# Side-chain swaps in a minibinder against a DUF366 domain-containing protein

The target was a bacterial DUF366 domain-containing protein.

Target sequence: MFTRFIDQKIDYDGSQLRPHFIYENFGLIGDAIIAFRGKASVLDHLVDLEDKKKEAFIYSEDMLHFIVEHFDLDLEKAVLRQRLLIAIIKETLEVFIDKPIVRMGDDLFIDDRKLSVSIATKSLVSTLIHTGINVKSDNAPVAAIGLKDLGLENRVEYLGRFIVQRYGMEMESINLAKAKVRGVF

Starting binder sequence: MKTRREELIELLIEALEELVESGEGFFDPEARREAIEADPEEFEEAFERFKELRTFLFRALKYAKRQQ

A model of the two together, with the target as the first chain:
Amino acid sequence: MFTRFIDQKIDYDGSQLRPHFIYENFGLIGDAIIAFRGKASVLDHLVDLEDKKKEAFIYSEDMLHFIVEHFDLDLEKAVLRQRLLIAIIKETLEVFIDKPIVRMGDDLFIDDRKLSVSIATKSLVSTLIHTGINVKSDNAPVAAIGLKDLGLENRVEYLGRFIVQRYGMEMESINLAKAKVRGVF
Amino acid sequence: MKTRREELIELLIEALEELVESGEGFFDPEARREAIEADPEEFEEAFERFKELRTFLFRALKYAKRQQ
Repeated sequence: MFTRFIDQKIDYDGSQLRPHFIYENFGLIGDAIIAFRGKASVLDHLVDLEDKKKEAFIYSEDMLHFIVEHFDLDLEKAVLRQRLLIAIIKETLEVFIDKPIVRMGDDLFIDDRKLSVSIATKSLVSTLIHTGINVKSDNAPVAAIGLKDLGLENRVEYLGRFIVQRYGMEMESINLAKAKVRGVF
Repeated sequence: MKTRREELIELLIEALEELVESGEGFFDPEARREAIEADPEEFEEAFERFKELRTFLFRALKYAKRQQ
């Protein structure tokens, strides 16, 4: 799978969580993960049915975003991959952060404050994941914490690069693992 | 004032940051294809060495953090 950190700021409104967004904008053909930095303001493109019912919305002035596309229509596998990405993020951040990071499903918390947003969904041709890590926590609609509050504002781009590379290597390792085993009886 | 352990952690972070940035070409389709076409054995060796060094630095960071 291909990985890229996008140096240009991209403001995320949820419309980017669609098939071929990565290919059309960055030329990556096939399974891919990208990371980018920008605002998050998601109201009209909410995919979580519970959030839509509650009229919840996602807002951050500065977020580290990940978009993943797998050309695979198995939504359960996408949810497992989403949680694997969250675990990779947690493991990576634990090197820099002395406070406990708590994972609850696809969410990360520090001091009961939300660090992240995430959704896994599918299109007609692929499964899609968006995961966002707050950089700034101000003006969020829920109690939030961000990488700036944790002294990591100057490492956001590095974290983005490291995490997408880690996820890409994990996918390659999984493909090797399934190719090198035999069935048992 | 930073301790010796805190200084070690910062050096390992900086080394890992430089390695991650220098290795972006291994994950770029065009750069990867060009490197493989030029010398597939050299590419494979370089990529394995990059993965090994990255794992080593990340483990060293985790170890240094646990010595608190």

Nothing was measured experimentally; all structures and binding effects are computational predictions.

## R54F

With R54F in the binder's third helix, predicted affinity was lower than for the starting design. R54 had lain against the target's F162, Q165, R166 and M169, forming hydrogen bonds to Q165 and the backbone of F162. The variant could not be placed reliably on the target. Phenylalanine offers a broad packing surface but cannot form those hydrogen bonds, which may explain the loss.

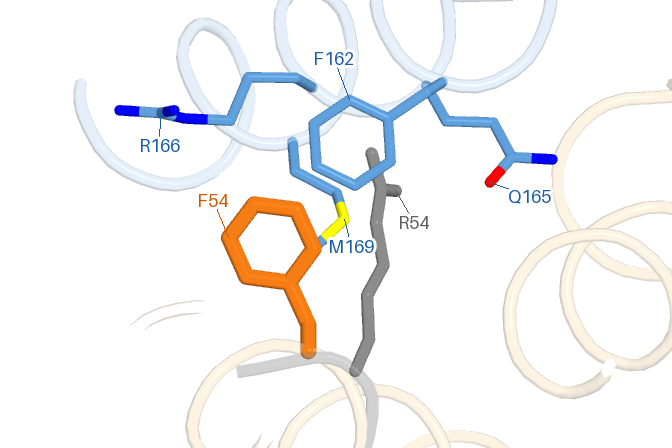
R54F laid onto the earlier pose beside target F162, Q165, R166 and M169, with the old side chain gray, the new one orange and target residues blue. Throughout, dashed lines are the polar contacts of just the one model drawn; a bond that most other predictions lack is treated as absent in the text.

## V20I

The next swap modeled was V20I, in the first helix, and it appeared to impair binding severely. V20 had nestled among the target's Y158, R161 and F162, with its backbone hydrogen-bonded to Q165. No dependable bound structure emerged for the variant. Isoleucine retains valine's branching and adds just one carbon, so the result suggested a site with little spare room.

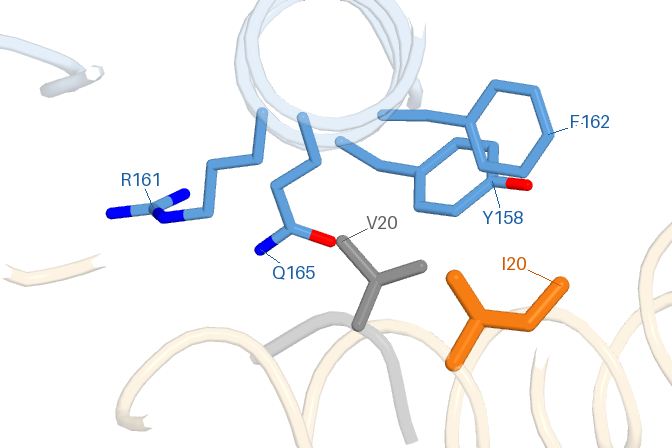
V20I laid onto the earlier pose, with target Y158, R161, F162 and Q165.

## E24D

For E24D, the prediction was that binding went sharply down. In the binder's first helix, E24 had rested against the target's R161 and formed a salt bridge with it. Aspartate keeps the negative charge on a side chain one carbon shorter. The variant's placement was uncertain, but a plausible reading was that the charge needed glutamate's reach to be useful.

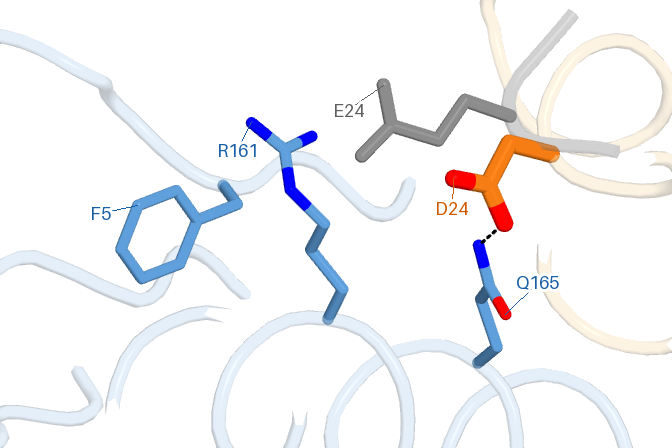
E24D with target F5, R161 and Q165.

## E24K

The E24K variant lost a great deal of predicted affinity. The swap replaced the acidic partner of the target's R161 with a positive side chain, and the model settled on no trustworthy complex. Repulsion may have contributed, although the large loss with aspartate showed that charge reversal was not required. The starting design remained the running best.

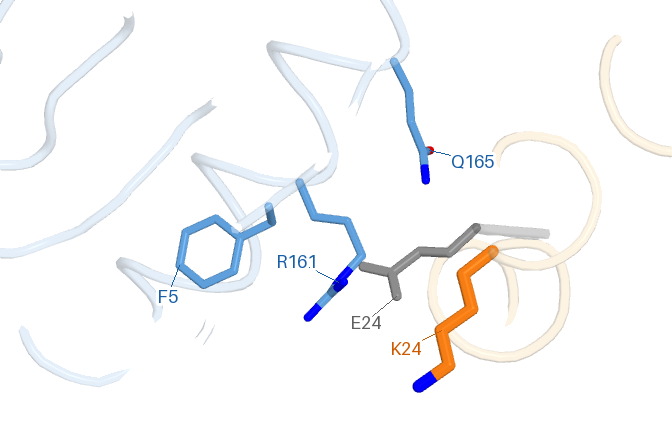
E24K with target F5, R161 and Q165.

## F47Y

Once F47Y was in the sequence, computed affinity was higher. F47, in the binder's third helix, had only grazed the target's E172, whereas Y47 packed against it and formed a hydrogen bond. Farther along the helix, binder K62 gained contact with target V95.

Tyrosine preserves the aromatic ring and adds a hydroxyl that can donate to a carboxylate, which probably turned a marginal contact into a useful one. F47Y was carried forward into the running best.

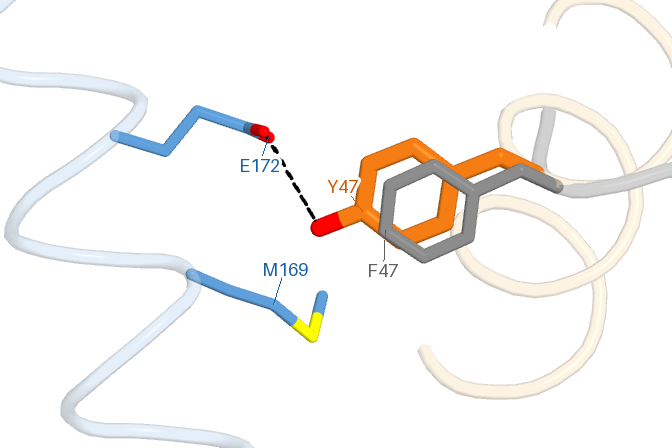
F47Y with target M169 and E172.

## R32A

When R32A was modeled, it appeared to weaken binding greatly. R32, in the binder's second helix, had made only glancing contact with the target's F2 and E172, and the variant had no reliable bound arrangement. Such light contacts did not explain so large a loss. The arginine might have supported the binder's fold or provided longer-range attraction to E172.

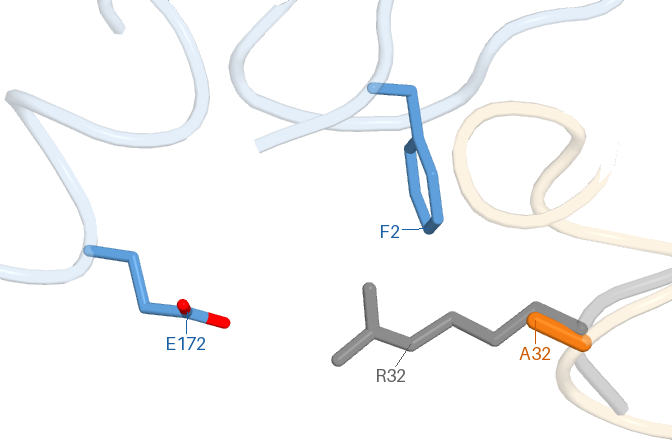
R32A laid onto the earlier pose, with target F2 and E172.

## R54D

The computed verdict on R54D was a steep fall in binding. In the running best, R54 had packed against the target's F162, Q165 and M169 and hydrogen-bonded to the first two. The variant's contacts could not be established. An acid might seem a good match for the nearby target R166, but aspartate is short and its charged side chain donates no hydrogen bonds, so it probably replaced neither of arginine's roles.

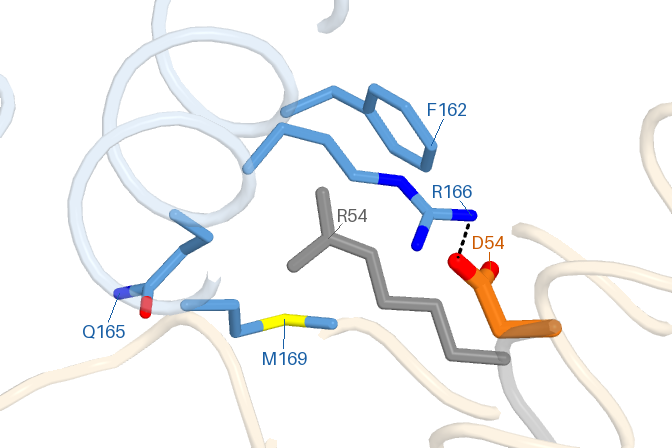
R54D with target F162, Q165, R166 and M169.

## V20L

The V20L variant gave up much of the running best's predicted affinity. Valine's fit against the target's Y158, R161 and F162 gave way to an uncertain placement. Leucine branches farther from the backbone than isoleucine and generally suits helices well, yet it too fared badly. Together the two swaps pointed to excess bulk as the likely problem.

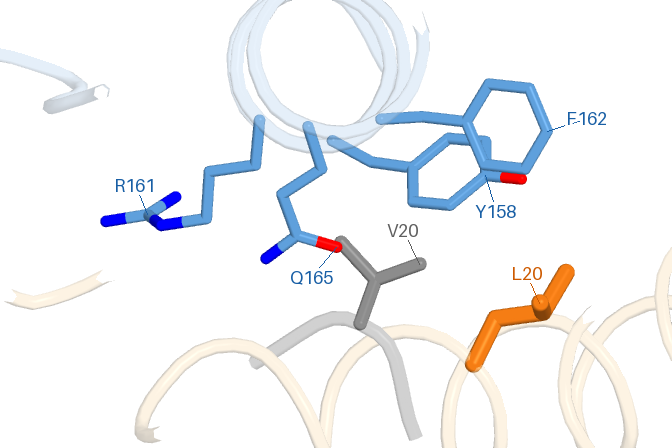
V20L laid onto the earlier pose, with target Y158, R161, F162 and Q165.

## Y47K

With Y47K in place, expected affinity was far lower. The swap removed the ring and hydroxyl that had engaged the target's E172, and no convincing complex was obtained. Lysine could in principle pair with that glutamate, but a flexible positive side chain was apparently no substitute for a rigid ring bearing a hydrogen-bond donor.

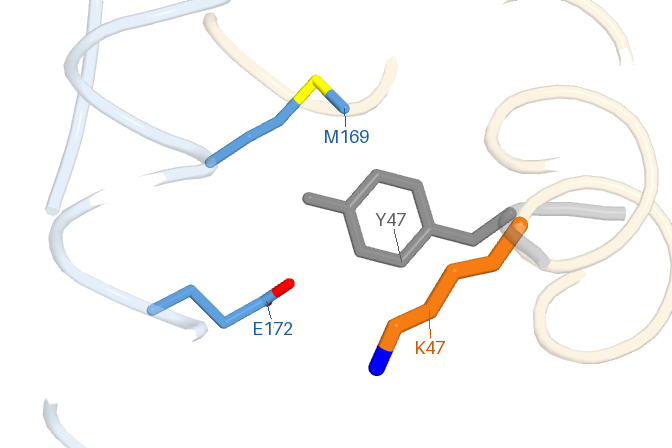
Y47K laid onto the earlier pose, with target M169 and E172.

## R54Q

Modeling of R54Q indicated enhanced binding. Q54 gave up arginine's hydrogen bond to the backbone of target F162 and its packing against Q165 and M169. It still lay against F162, however, and hydrogen-bonded to both Q165 and R166. The neighboring binder residue T55 also gained a hydrogen bond to R166, while binder I13 and K62 lost their respective contacts with target R155 and V95.

A neutral amide can both donate and accept hydrogen bonds, and it probably suited the surroundings of R166 better than a second positive charge. R54Q joined F47Y in the running best.

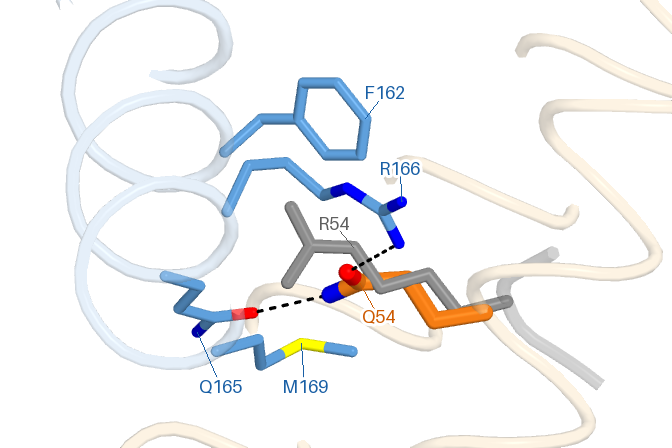
R54Q with target F162, Q165, R166 and M169.

## Q54E

For Q54E, binding was predicted to be down by a wide margin. E54 packed against the target's F162 and M169 and formed a salt bridge with R166, which binder F58 now also touched. However, the hydrogen bond to target Q165 disappeared, as did the one from binder T55 to R166.

Glutamate has nearly the shape of glutamine but lacks its donor group and costs more to remove from water. The salt bridge apparently did not repay the disruption of the hydrogen-bond network, and Q54 was retained.

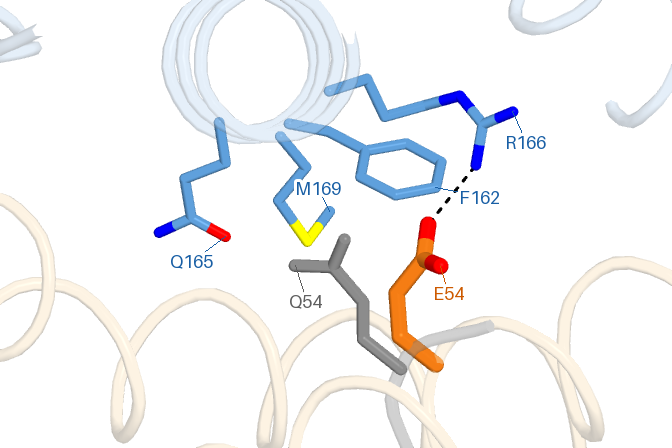
Q54E with target F162, Q165, R166 and M169.

## E24Y

The E24Y variant suffered a large loss of computed affinity. Tyrosine could not reproduce glutamate's salt bridge with the target's R161, and the bound geometry was left in doubt. Aromatic rings can stack against arginine, but nothing suggested such compensation here. As with aspartate and lysine, the result was consistent with a need for both negative charge and sufficient length.

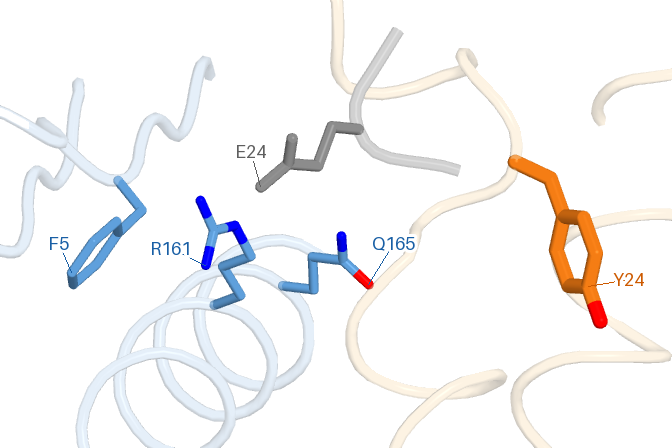
E24Y laid onto the earlier pose, with target F5, R161 and Q165.

## F50M

After F50M was introduced, predicted affinity was much lower. F50, in the binder's third helix, had scarcely met the target's Q165, and the variant could not be positioned with confidence. The interface contacts did not account for the effect. The ring may have braced the binder's helices in a way that flexible methionine could not.

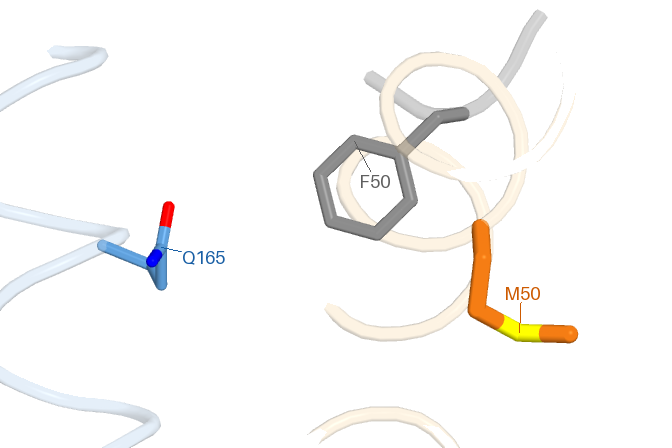
F50M with target Q165.

## Y47D

In the model, Y47D appeared to damage binding heavily. Tyrosine's packing and hydrogen bond with the target's E172 were exchanged for a short acidic side chain, and no credible pose resulted. Repulsion from E172 was plausible, but since lysine had also fared badly, loss of the hydroxyl-bearing ring was the simpler shared explanation.

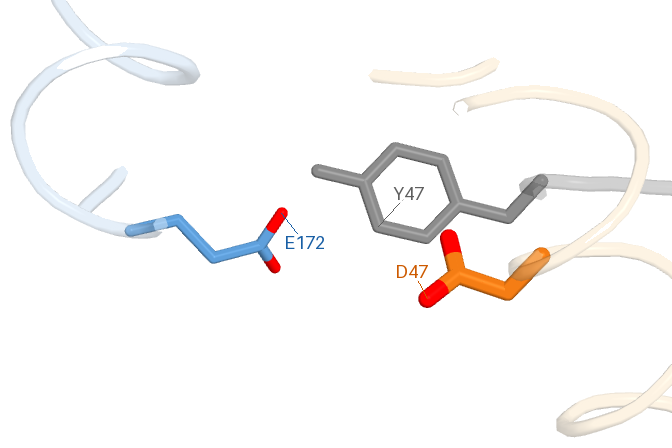
Y47D laid onto the earlier pose, with target E172.

## F27Y

The prediction for F27Y was that binding stayed roughly flat. F27, at the end of the binder's first helix, had packed against the target's T3, Q165 and M169 and shared a backbone-to-backbone hydrogen bond with T3. Y27 kept only the packing against T3 and Q165, while binder F50 and Q54 picked up contacts with M169. These changes may have offset one another, and the running best kept F27.

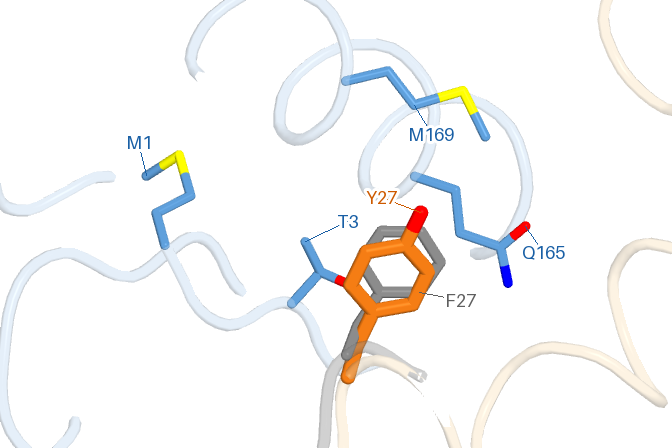
F27Y with target M1, T3, Q165 and M169.

## L61A

The L61A variant gained predicted affinity. L61, in the binder's third helix, had packed against the target's V95, which alanine hardly reached. In the first helix, binder I13 now met V95, and L16 gained contact with target Y158 as V20 lost it.

The smaller side chain may have allowed the helices to settle more favorably against the target, although the contacts alone did not establish the cause. L61A was carried forward with F47Y and R54Q.

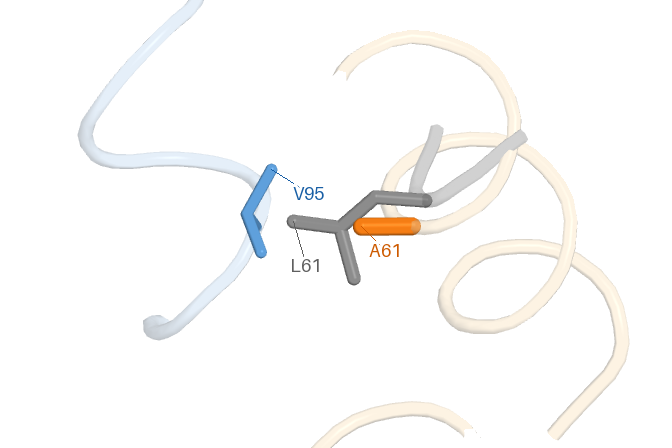
L61A with target V95.

## E21R

With E21R in the sequence, computed affinity was essentially unchanged. E21, in the binder's first helix, had only brushed the target's R161, and R21 brought a like charge close to it. The lack of a clear penalty suggested a peripheral position where water could screen the charges, in contrast to the sensitive binder E24 a turn away. The swap was not kept.

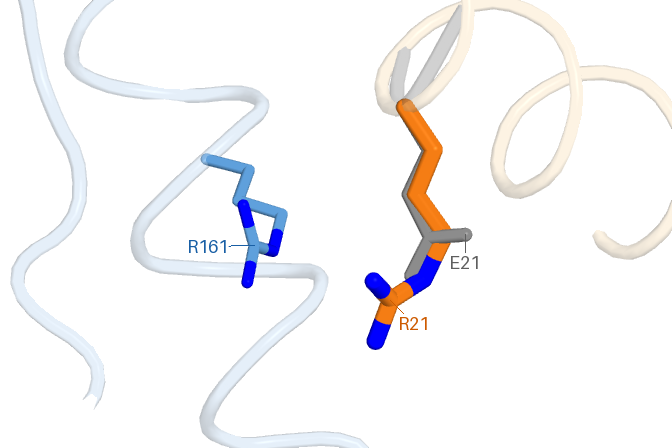
E21R with target R161.

## F27Q

As modeled, F27Q appeared to impair binding. Q27 still packed against the target's T3 and Q165, and it hydrogen-bonded to T3 and the backbone of Q165. It lacked phenylalanine's contact with M169 and the backbone-to-backbone bond with T3. Elsewhere, binder R32 gained a salt bridge with target E172, and contact with target Y158 passed from binder L16 back to V20.

The new polar contacts apparently did not make up for the aromatic ring, perhaps because they only replaced hydrogen bonds to water. F27 stayed.

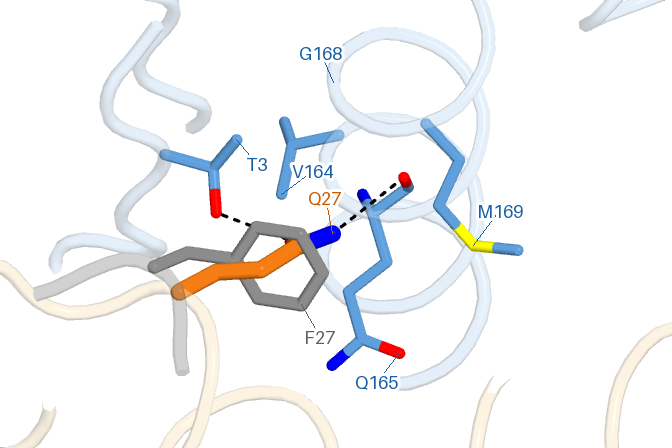
F27Q with target T3, V164, Q165, G168 and M169.

## The design with F47Y, R54Q and L61A

The best design overall carried F47Y, R54Q and L61A. It was predicted to bind far better than the starting design, and its interface was modeled with confidence.

Final binder sequence: MKTRREELIELLIEALEELVESGEGFFDPEARREAIEADPEEFEEAYERFKELQTFLFRAAKYAKRQQ

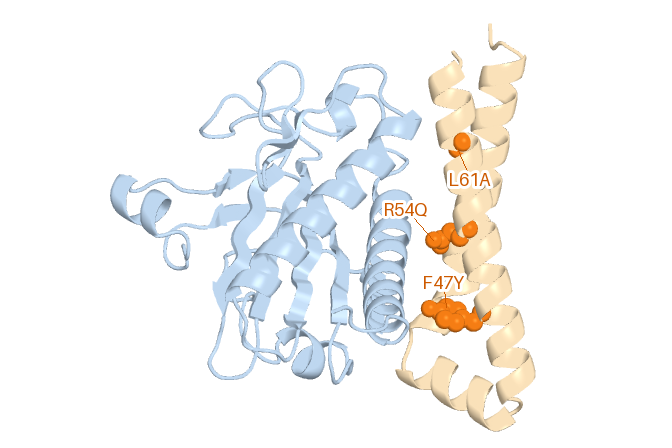
The whole final complex, with the target pale blue, the binder pale orange and the side chains changed by F47Y, R54Q and L61A as orange spheres.

## What the predictions favored for this target

Along the binder's first helix, the predictions favored a compact valine at position 20 against target R161, F162 and Q165, a glutamate at 24 to reach R161, and an aromatic ring at 27 beside T3 and Q165. In the third helix, they favored tyrosine at 47 to engage target E172, neutral glutamine at 54 to link Q165 and R166, and a small alanine at 61 near V95.

Other parts of the modeled interface were never varied, so their preferences remained untested. Binder I13 and F58 covered the hydrophobic surface around target V95, and binder P29 met target F2 and L28. Binder E17, D28, K51 and K65 formed salt bridges with target R155, R4, E172 and D98, respectively.

The predictions argued against enlarging binder residue 20, shortening or removing the acid at 24, trading the ring at 27 for an amide, charging position 47, or placing an acid or phenylalanine at 54. They also favored keeping R32 and F50 despite their sparse contacts. At positions 47 and 54, a well-placed neutral hydrogen-bonding group was predicted to serve better than a charge opposite to that of the neighboring target residue.